# Substitutions in a minibinder against a Variovorax GAF domain-containing protein

The target is a GAF domain-containing protein from Variovorax.

Target sequence: MNLTTDAAAAPYQDLGEVLRQRGVQEALRCLNAEVPHRYTAVFVLDGDLLRNLYMVDKLGEARPEQLAVVPLGSSFCQFVLRDGLLCTEDSREERLLDGSPYQGMVIAYHGVPLTHGDGRLAGTLCHFDLVRQSLSEAQFERLQQAGRLLSDPVLRAAAQGEGG

Starting minibinder sequence: MSKMEKIARKLEERKPKFPEIFYELLEALFEGDLEKAREAMEELYKDGLIFDIFYLAYLLFEEGEKEKAEELKRIFNEVNQ

The predicted pose of the binder on its target:
């Protein structure tokens, strides 16, 4: 175990049930509520580009507009897809990110992959913030579980042109 | 075409209705007018246009304007505090 201990655990909502009853956006809102990070987001691969399909802003201030396509090779997401995760409390301390235009703007980042049913990489699910944030081992395992649960619904939404 | 004009054109291709203040931010960065850049950044941040600000950082970086990209980041962090 790479963590010493986590805070006293609160009961997590059943994301599978929330997803079934209320959809992807509400599942992400519930997931975001469990962590200190301001943002939780879903990106889906489209060739060498990433498309943001869903975003939660804890403060409700970010506009839920169609986001620009983000080049994979300049994104933090490329490392999630390469290594199976990217976890940093502060991107300025992460040498892996030294070549990224977003280092020092996206400060905290914790991300996991989304996969197609055949195991191919399909996108990313992440918590991030503009200030330093930590994610406990339990919260990260929760994010990994969420990535597995959300993959199919997210990919169906992407194929239908949904998101949001 | 100048770097500033190239960046402005790429912004228009992404989103033809970017607020005028966003182009004022771009111009202020190229002019070195840090006070104007900070004021524009504050308005854009309050309007929730954070991913569009990230896109400007990306464009500055890709056009070789790394010093201006670093200045943008510094201003962004000042406003975010």
């Amino acid at each position: 175990m790479n963590l010493t201990t986590d805070a006293a655990a609160a009961p997590y909502q059943d994301l599978g049930e929330v997803l079934r009853q209320r959809g992807v956006q509400e599942a992400l809102r519930c997931l975001n509520a469990e962590v200190p990070h301001r943002y939780t987001a879903v990106f889906v691969l489209d060739g060498d580009l990433l498309r943001n399909l869903y975003m939660v802003d804890k403060l409700g201030e970010a506009r839920p507009e169609q986001l620009a396509v983000v080049p994979l090779g300049s994104s933090f997401c490329q490392f999630v897809l390469r290594d199976g995760l990217l976890c940093t409390e502060d991107s300025r301390e992460e040498r892996l990110l030294d070549g990224s235009p977003y280092q020092g703007m996206v400060i905290a980042y914790h991300g996991v992959p989304l996969t197609h049913g055949d195991g191919r990489l399909a996108g990313t699910l992440c918590h991030f913030d503009l200030v330093r944030q930590s994610l406990s081992e339990a919260q990260f395992e929760r994010l990994q579980q969420a990535g597995r649960l959300l993959s199919d619904p997210v990919l169906r939404a992407a194929a239908q042109g949904e998101g949001g | 075409m100048s770097k500033m004009e190239k960046i402005a054109r790429k912004l228009e291709e992404r989103k033809p209705k970017f607020p005028e203040i966003f182009y004022e931010l771009l111009e202020a960065l190229f002019e070195g007018d840090l006070e104007k850049a900070r004021e524009a950044m504050e308005e854009l941040y309050k309007d929730g246009l954070i991913f569009d600000i990230f896109y400007l950082a990306y464009l500055l970086f890709e056009e070789g304007e790394k010093e201006k990209a670093e200045e943008l980041k510094r201003i962004f962090n000042e406003v975010n505090q």

All structures and effects on binding described here are computational predictions, not measurements.

## Mutant 1

Changing isoleucine 50 to threonine in binder helix 4 is predicted to impair binding relative to the starting design, which remains the reference. Ile50 rests against target Tyr39 and Leu130, whereas threonine only grazes Glu61 and Leu130. The smaller, polar side chain probably covers this hydrophobic patch less well, despite new contacts elsewhere with target Pro64 and Gln66.

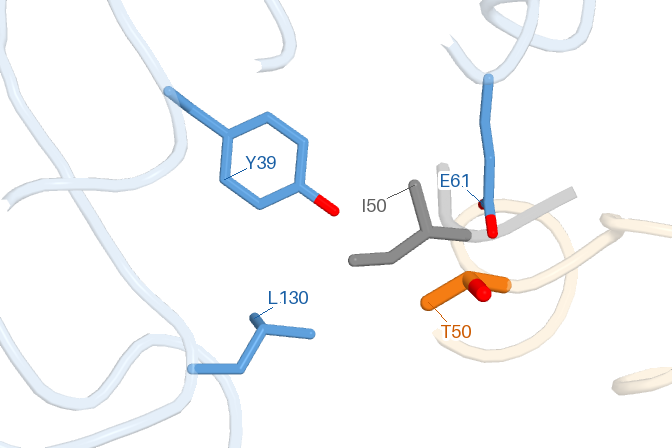
Isoleucine 50 to threonine near target Tyr39, Glu61 and Leu130, with the old side chain gray, the new one orange and target residues blue. Here and below, any dashes link polar atoms that lie close in one sampled model; the description keeps to bonds found in a majority of the models.

## Mutant 2

With lysine 15 to aspartate, in a binder loop, predicted binding is stronger. Neither side chain makes a lasting contact with the target, so contacts do not explain the benefit of this charge reversal. The mutant becomes the reference.

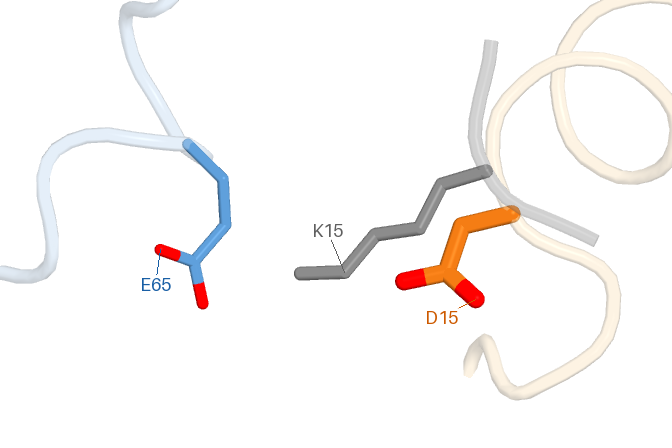
Lysine 15 to aspartate, with target Glu65.

## Mutant 3

Lysine 73 to phenylalanine, in binder helix 5, gives a far poorer predicted binder. Lys73 hydrogen bonds to the backbone of target Pro101 and Gln103 while lying against Pro101 and Met105. The mutant cannot be placed reliably on the target. Phenylalanine has no side-chain donor, suggesting that those bonds help anchor the binder.

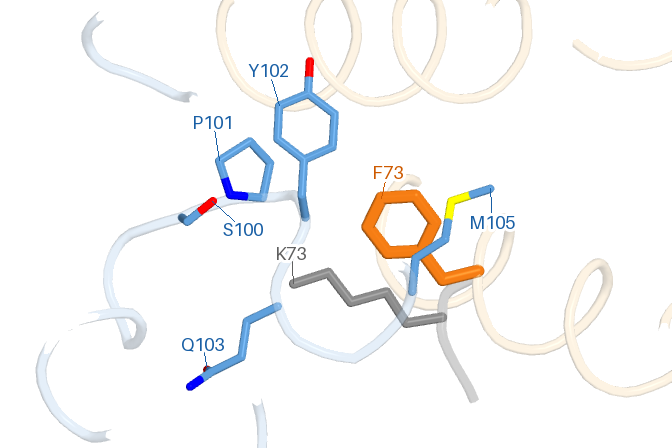
Lysine 73 to phenylalanine, with target Ser100, Pro101, Tyr102, Gln103 and Met105.

## Mutant 4

The predicted effect of isoleucine 53 to alanine, in helix 4, is strongly negative. Both residues merely brush target Met105, but binder Ile50 loses Leu130 and binder Phe51 gains Pro64 and Leu130. Ile53 may therefore act indirectly, supporting the helix that presents these side chains.

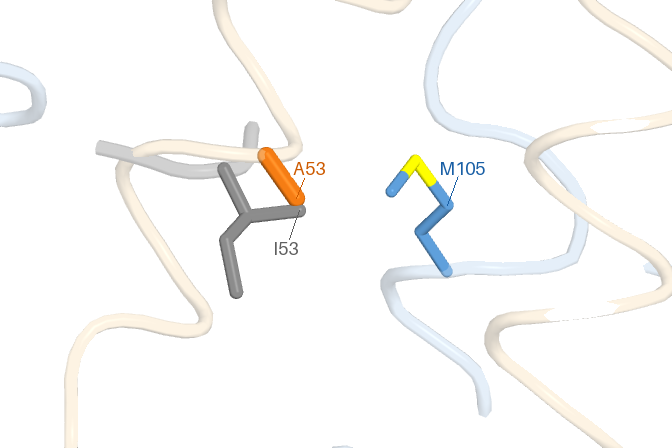
Isoleucine 53 to alanine, with target Met105.

## Mutant 5

Combining phenylalanine 51 to alanine with leucine 59 to isoleucine, both in helix 4, is predicted to impair binding severely. Phe51 nestles among target Tyr39, Met55, Ala62, Gln66, Leu67 and Phe128, of which alanine reaches only Gln66 and Leu67. Position 59 stays off the interface. Emptying a largely hydrophobic pocket is the likely cause, although the substitutions are not separated.

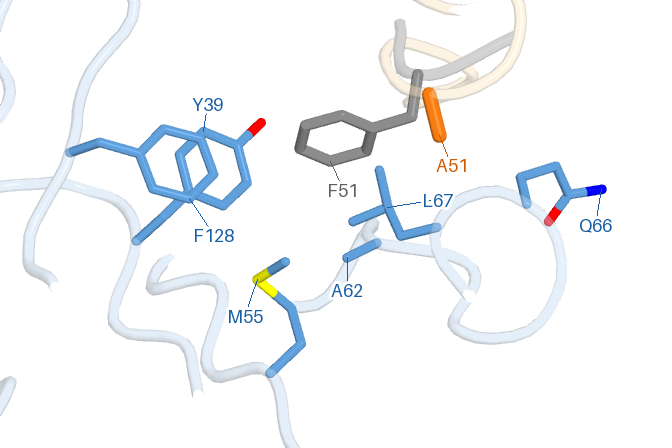
Phenylalanine 51 to alanine, with target Tyr39, Met55, Ala62, Gln66, Leu67 and Phe128.

## Mutant 6

Arginine 14 to lysine, in binder helix 1, makes predicted binding much weaker. Arginine hydrogen bonds to the backbone of target Gln66, whereas lysine only skims Gln66 and Val69. Positive charge alone evidently does not suffice, and the looser fit against this loop may contribute.

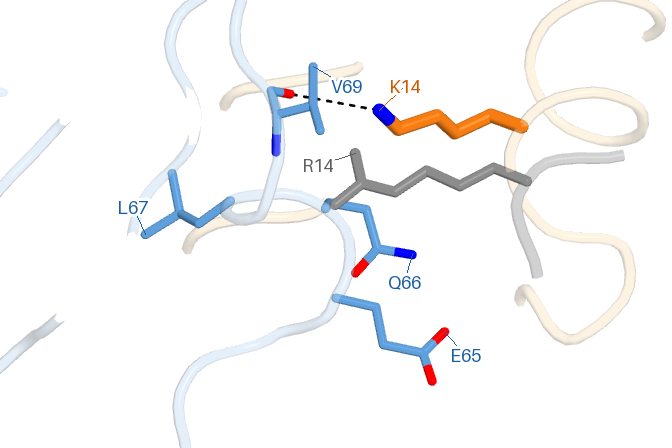
Arginine 14 to lysine, with target Glu65, Gln66, Leu67 and Val69.

## Mutant 7

Replacing phenylalanine 76 with leucine in helix 5 yields a much poorer predicted binder. Both residues contact target Met105, so no lost partner accounts for the result. The broad aromatic ring may fill the space beside the methionine better, or help hold the binder's helices together.

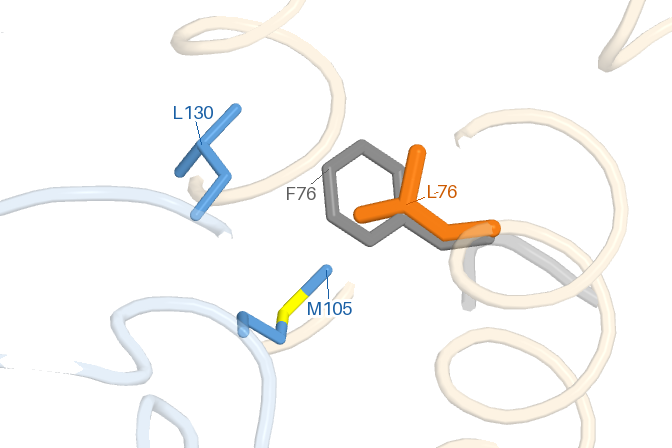
Phenylalanine 76 to leucine, with target Met105 and Leu130.

## Mutant 8

Tyrosine 58 to tryptophan, in helix 4, is predicted to impair binding. Tyrosine sits against target Pro71, Ser74, Pro101 and Tyr102, while tryptophan retains only Pro71. The larger ring system probably fits this site poorly, and a new contact between binder Asp52 and target Gln66 does not compensate.

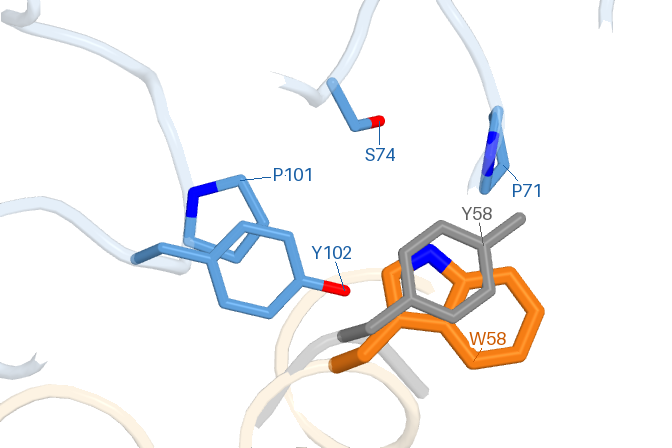
Tyrosine 58 to tryptophan, with target Pro71, Ser74, Pro101 and Tyr102.

## Mutant 9

Predicted binding is weaker when isoleucine 50 to leucine accompanies aspartate 52 to alanine in helix 4. Leucine preserves the contact with target Leu130, while position 52 trades a glancing contact with Gln66 for one with Leu67. These small differences do not reveal which substitution is responsible.

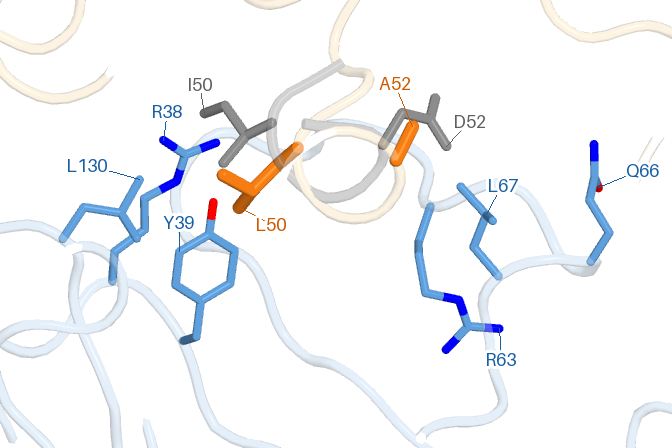
Isoleucine 50 to leucine and aspartate 52 to alanine, with target Arg38, Tyr39, Arg63, Gln66, Leu67 and Leu130.

## Mutant 10

For alanine 57 to phenylalanine, in helix 4, the predicted effect is strongly negative. Alanine touches target Met105, and phenylalanine extends to Pro101 and Tyr102 as well. However, neighboring binder Tyr58 loses target Ser74 and Tyr102, which suggests that the added ring crowds an already close fit.

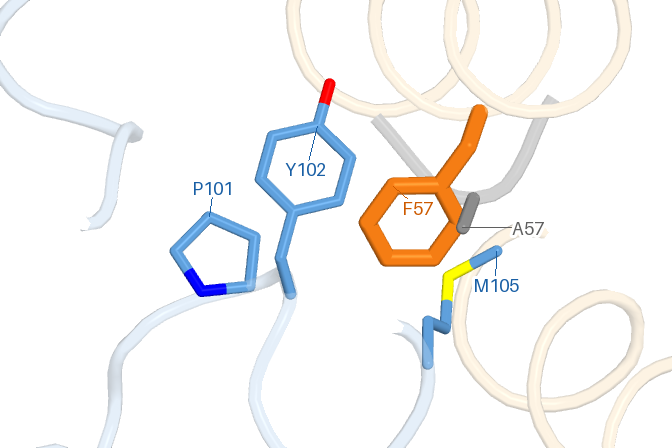
Alanine 57 to phenylalanine, with target Pro101, Tyr102 and Met105.

## Mutant 11

Phenylalanine 51 to tyrosine is predicted to impair binding greatly. The ring keeps target Met55 but exchanges Tyr39, Ala62, Gln66, Leu67 and Phe128 for Arg63 and Pro64. The pocket probably cannot accommodate the added hydroxyl, which needs both space and a polar partner.

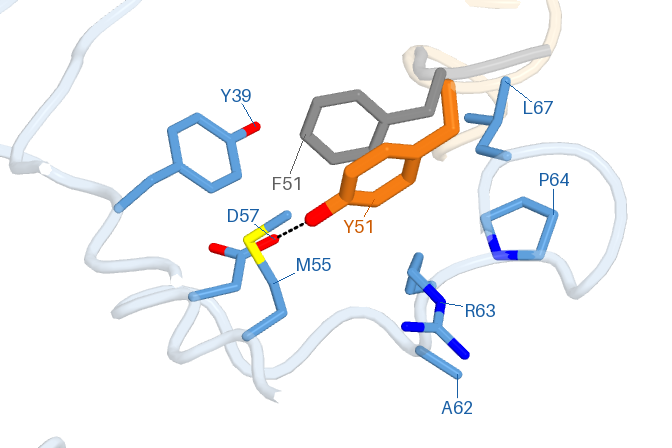
Phenylalanine 51 to tyrosine, with target Tyr39, Met55, Asp57, Ala62, Arg63, Pro64 and Leu67.

## Mutant 12

With isoleucine 50 to glutamate, predicted binding is far weaker. Glutamate still meets target Leu130, but the contact with target Met105 passes from binder Ala57 to Ile53, hinting at a shifted helix. A carboxylate is likely costly against this nonpolar surface, consistent with the threonine result.

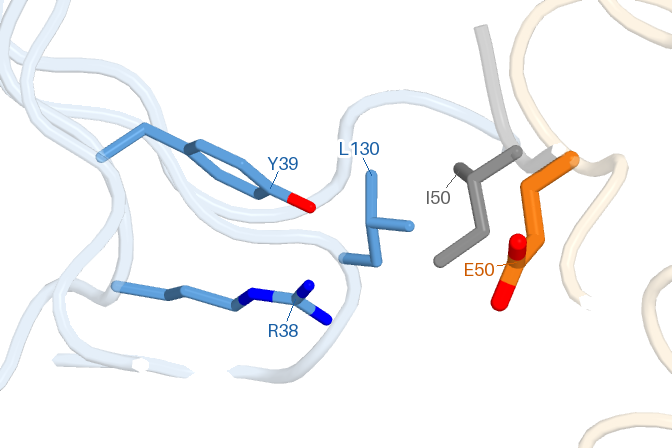
Isoleucine 50 to glutamate, with target Arg38, Tyr39 and Leu130.

## Mutant 13

Asparagine 77 to arginine, in helix 5, is predicted to improve binding. Arginine preserves the hydrogen bond to the backbone of target Gly104 and also lies against Gly104 and Arg92. The added contact apparently outweighs repulsion from Arg92, perhaps because flat guanidinium groups can stack despite their like charges. This mutant, retaining Asp15, becomes the reference.

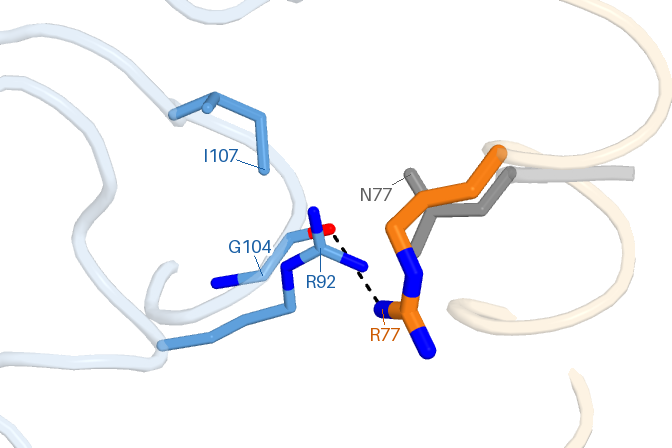
Asparagine 77 to arginine, with target Arg92, Gly104 and Ile107.

## Mutant 14

Arginine 14 to isoleucine, together with lysine 46 to glutamate in helix 3, gives a poorer predicted binder. Position 14 loses its hydrogen bond and contact with target Gln66, while position 46 remains off the interface. Binder Phe51 exchanges target Tyr39 and Leu67 for Met55, and Arg77 no longer rests on Arg92. Neither substitution can be blamed individually.

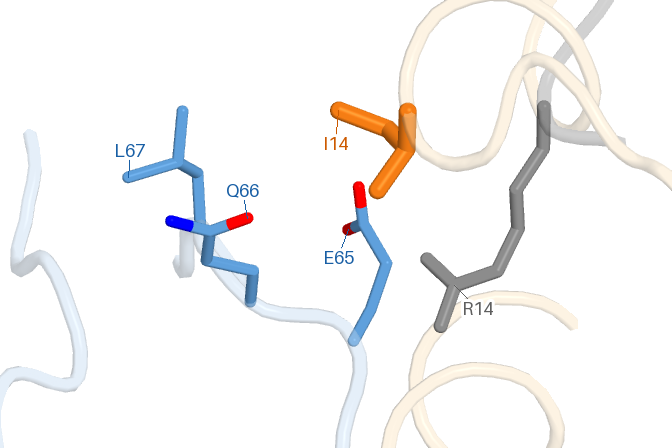
Arginine 14 to isoleucine, with target Glu65, Gln66 and Leu67.

## Mutant 15

When arginine 14 to isoleucine is paired with tyrosine 58 to glutamine, the predicted effect is positive. Ile14 touches target Gln66 without arginine's hydrogen bond. Gln58 gives up Ser74 but keeps Pro71, Pro101 and Tyr102, and adds a hydrogen bond to Tyr102. Binder Phe51 also moves from target Gln66 and Leu67 toward Met55 and Arg63.

A slender amide may suit the site beside Tyr102 better than a ring, but neither substitution is tested alone. Both are carried into the new reference.

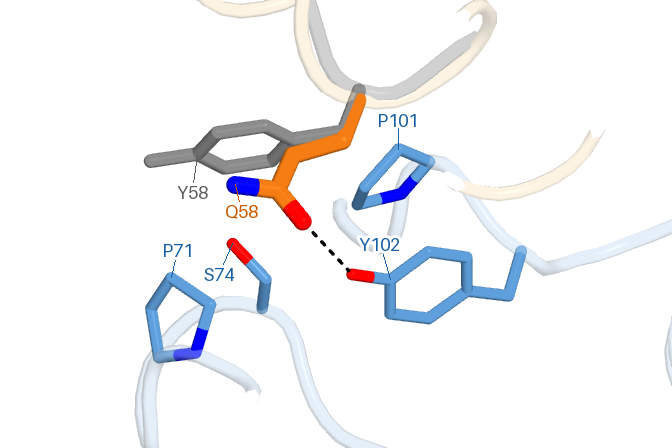
Tyrosine 58 to glutamine, with target Pro71, Ser74, Pro101 and Tyr102.

## Mutant 16

Lysine 66 to tyrosine with alanine 69 to leucine, both in helix 5, leaves predicted binding essentially unchanged. Leu69 reaches target Pro101, which alanine does not, while neither residue at binder position 66 engages the target. The extra hydrophobic contact brings no net benefit, and the reference stands.

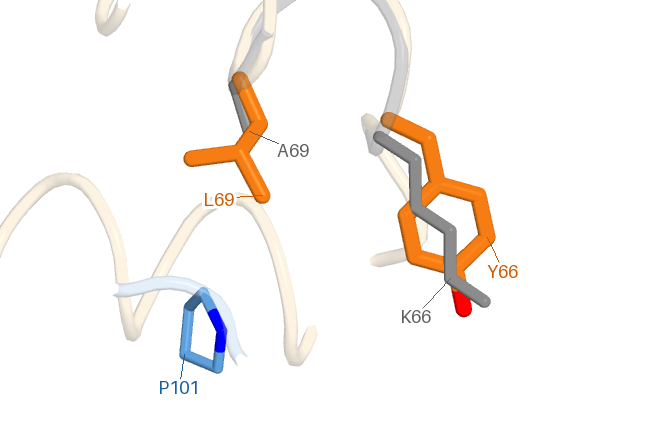
Alanine 69 to leucine and lysine 66 to tyrosine, with target Pro101.

## Mutant 17

Alanine 69 to leucine alone produces a far poorer predicted binder. Leucine now only grazes target Pro101. Binder Ile14, Ile50 and Phe51 lose target Gln66, Leu130 and Met55, respectively, with Phe51 gaining Pro64, Leu67 and Leu130. The added bulk may shift the binder's seating. Binder Tyr66 appears to offset this in mutant 16, though its contacts do not show how.

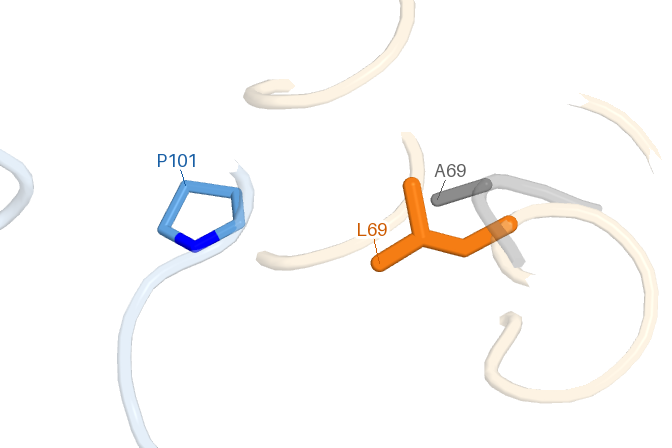
Alanine 69 to leucine, with target Pro101.

## Final design and target preferences

The best design is mutant 15, which carries arginine 14 to isoleucine, lysine 15 to aspartate, tyrosine 58 to glutamine and asparagine 77 to arginine. Its interface is modelled with confidence, and its predicted binding is much stronger than that of the starting design.

Final sequence: MSKMEKIARKLEEIDPKFPEIFYELLEALFEGDLEKAREAMEELYKDGLIFDIFYLAQLLFEEGEKEKAEELKRIFREVNQ

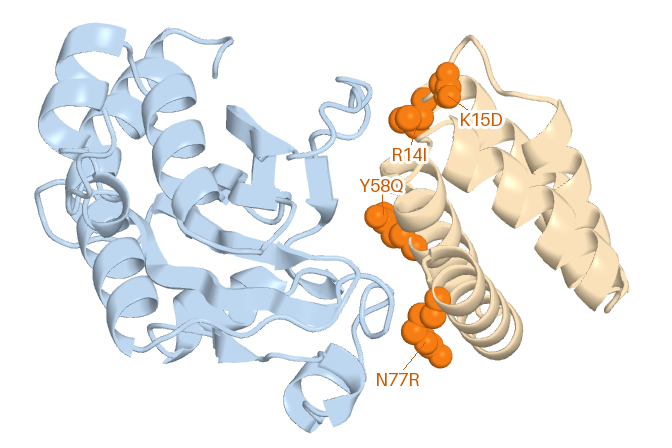
The final complex, with the target pale blue, the binder pale orange and side chains that differ from the start as orange spheres.

The predictions favor a closely fitted hydrophobic interface built on binder helices 4 and 5. Phenylalanine suits position 51, against target Tyr39, Met55 and Phe128, and isoleucine suits position 50, against Leu130. Binder Phe76 and a small Ala57 cover target Met105, as does the untested Phe54, while Ile53 seems to provide indirect support.

Around target residues 100 to 104, the predictions favor long, flexible hydrogen-bonding side chains: Lys73 and Arg77 for the backbone, and Gln58 for Tyr102. Gln58 is supported only in combination with Ile14, and the benefit of Asp15 remains unexplained.

The predictions argue against polar residues at binder position 50, a hydroxyl or a small side chain at 51, trimming 53 or 76, and lysine at 14. They also disfavor phenylalanine at 57 or 73, tryptophan at 58 and leucine alone at 69, all of which put hydrophobic bulk near target Pro101.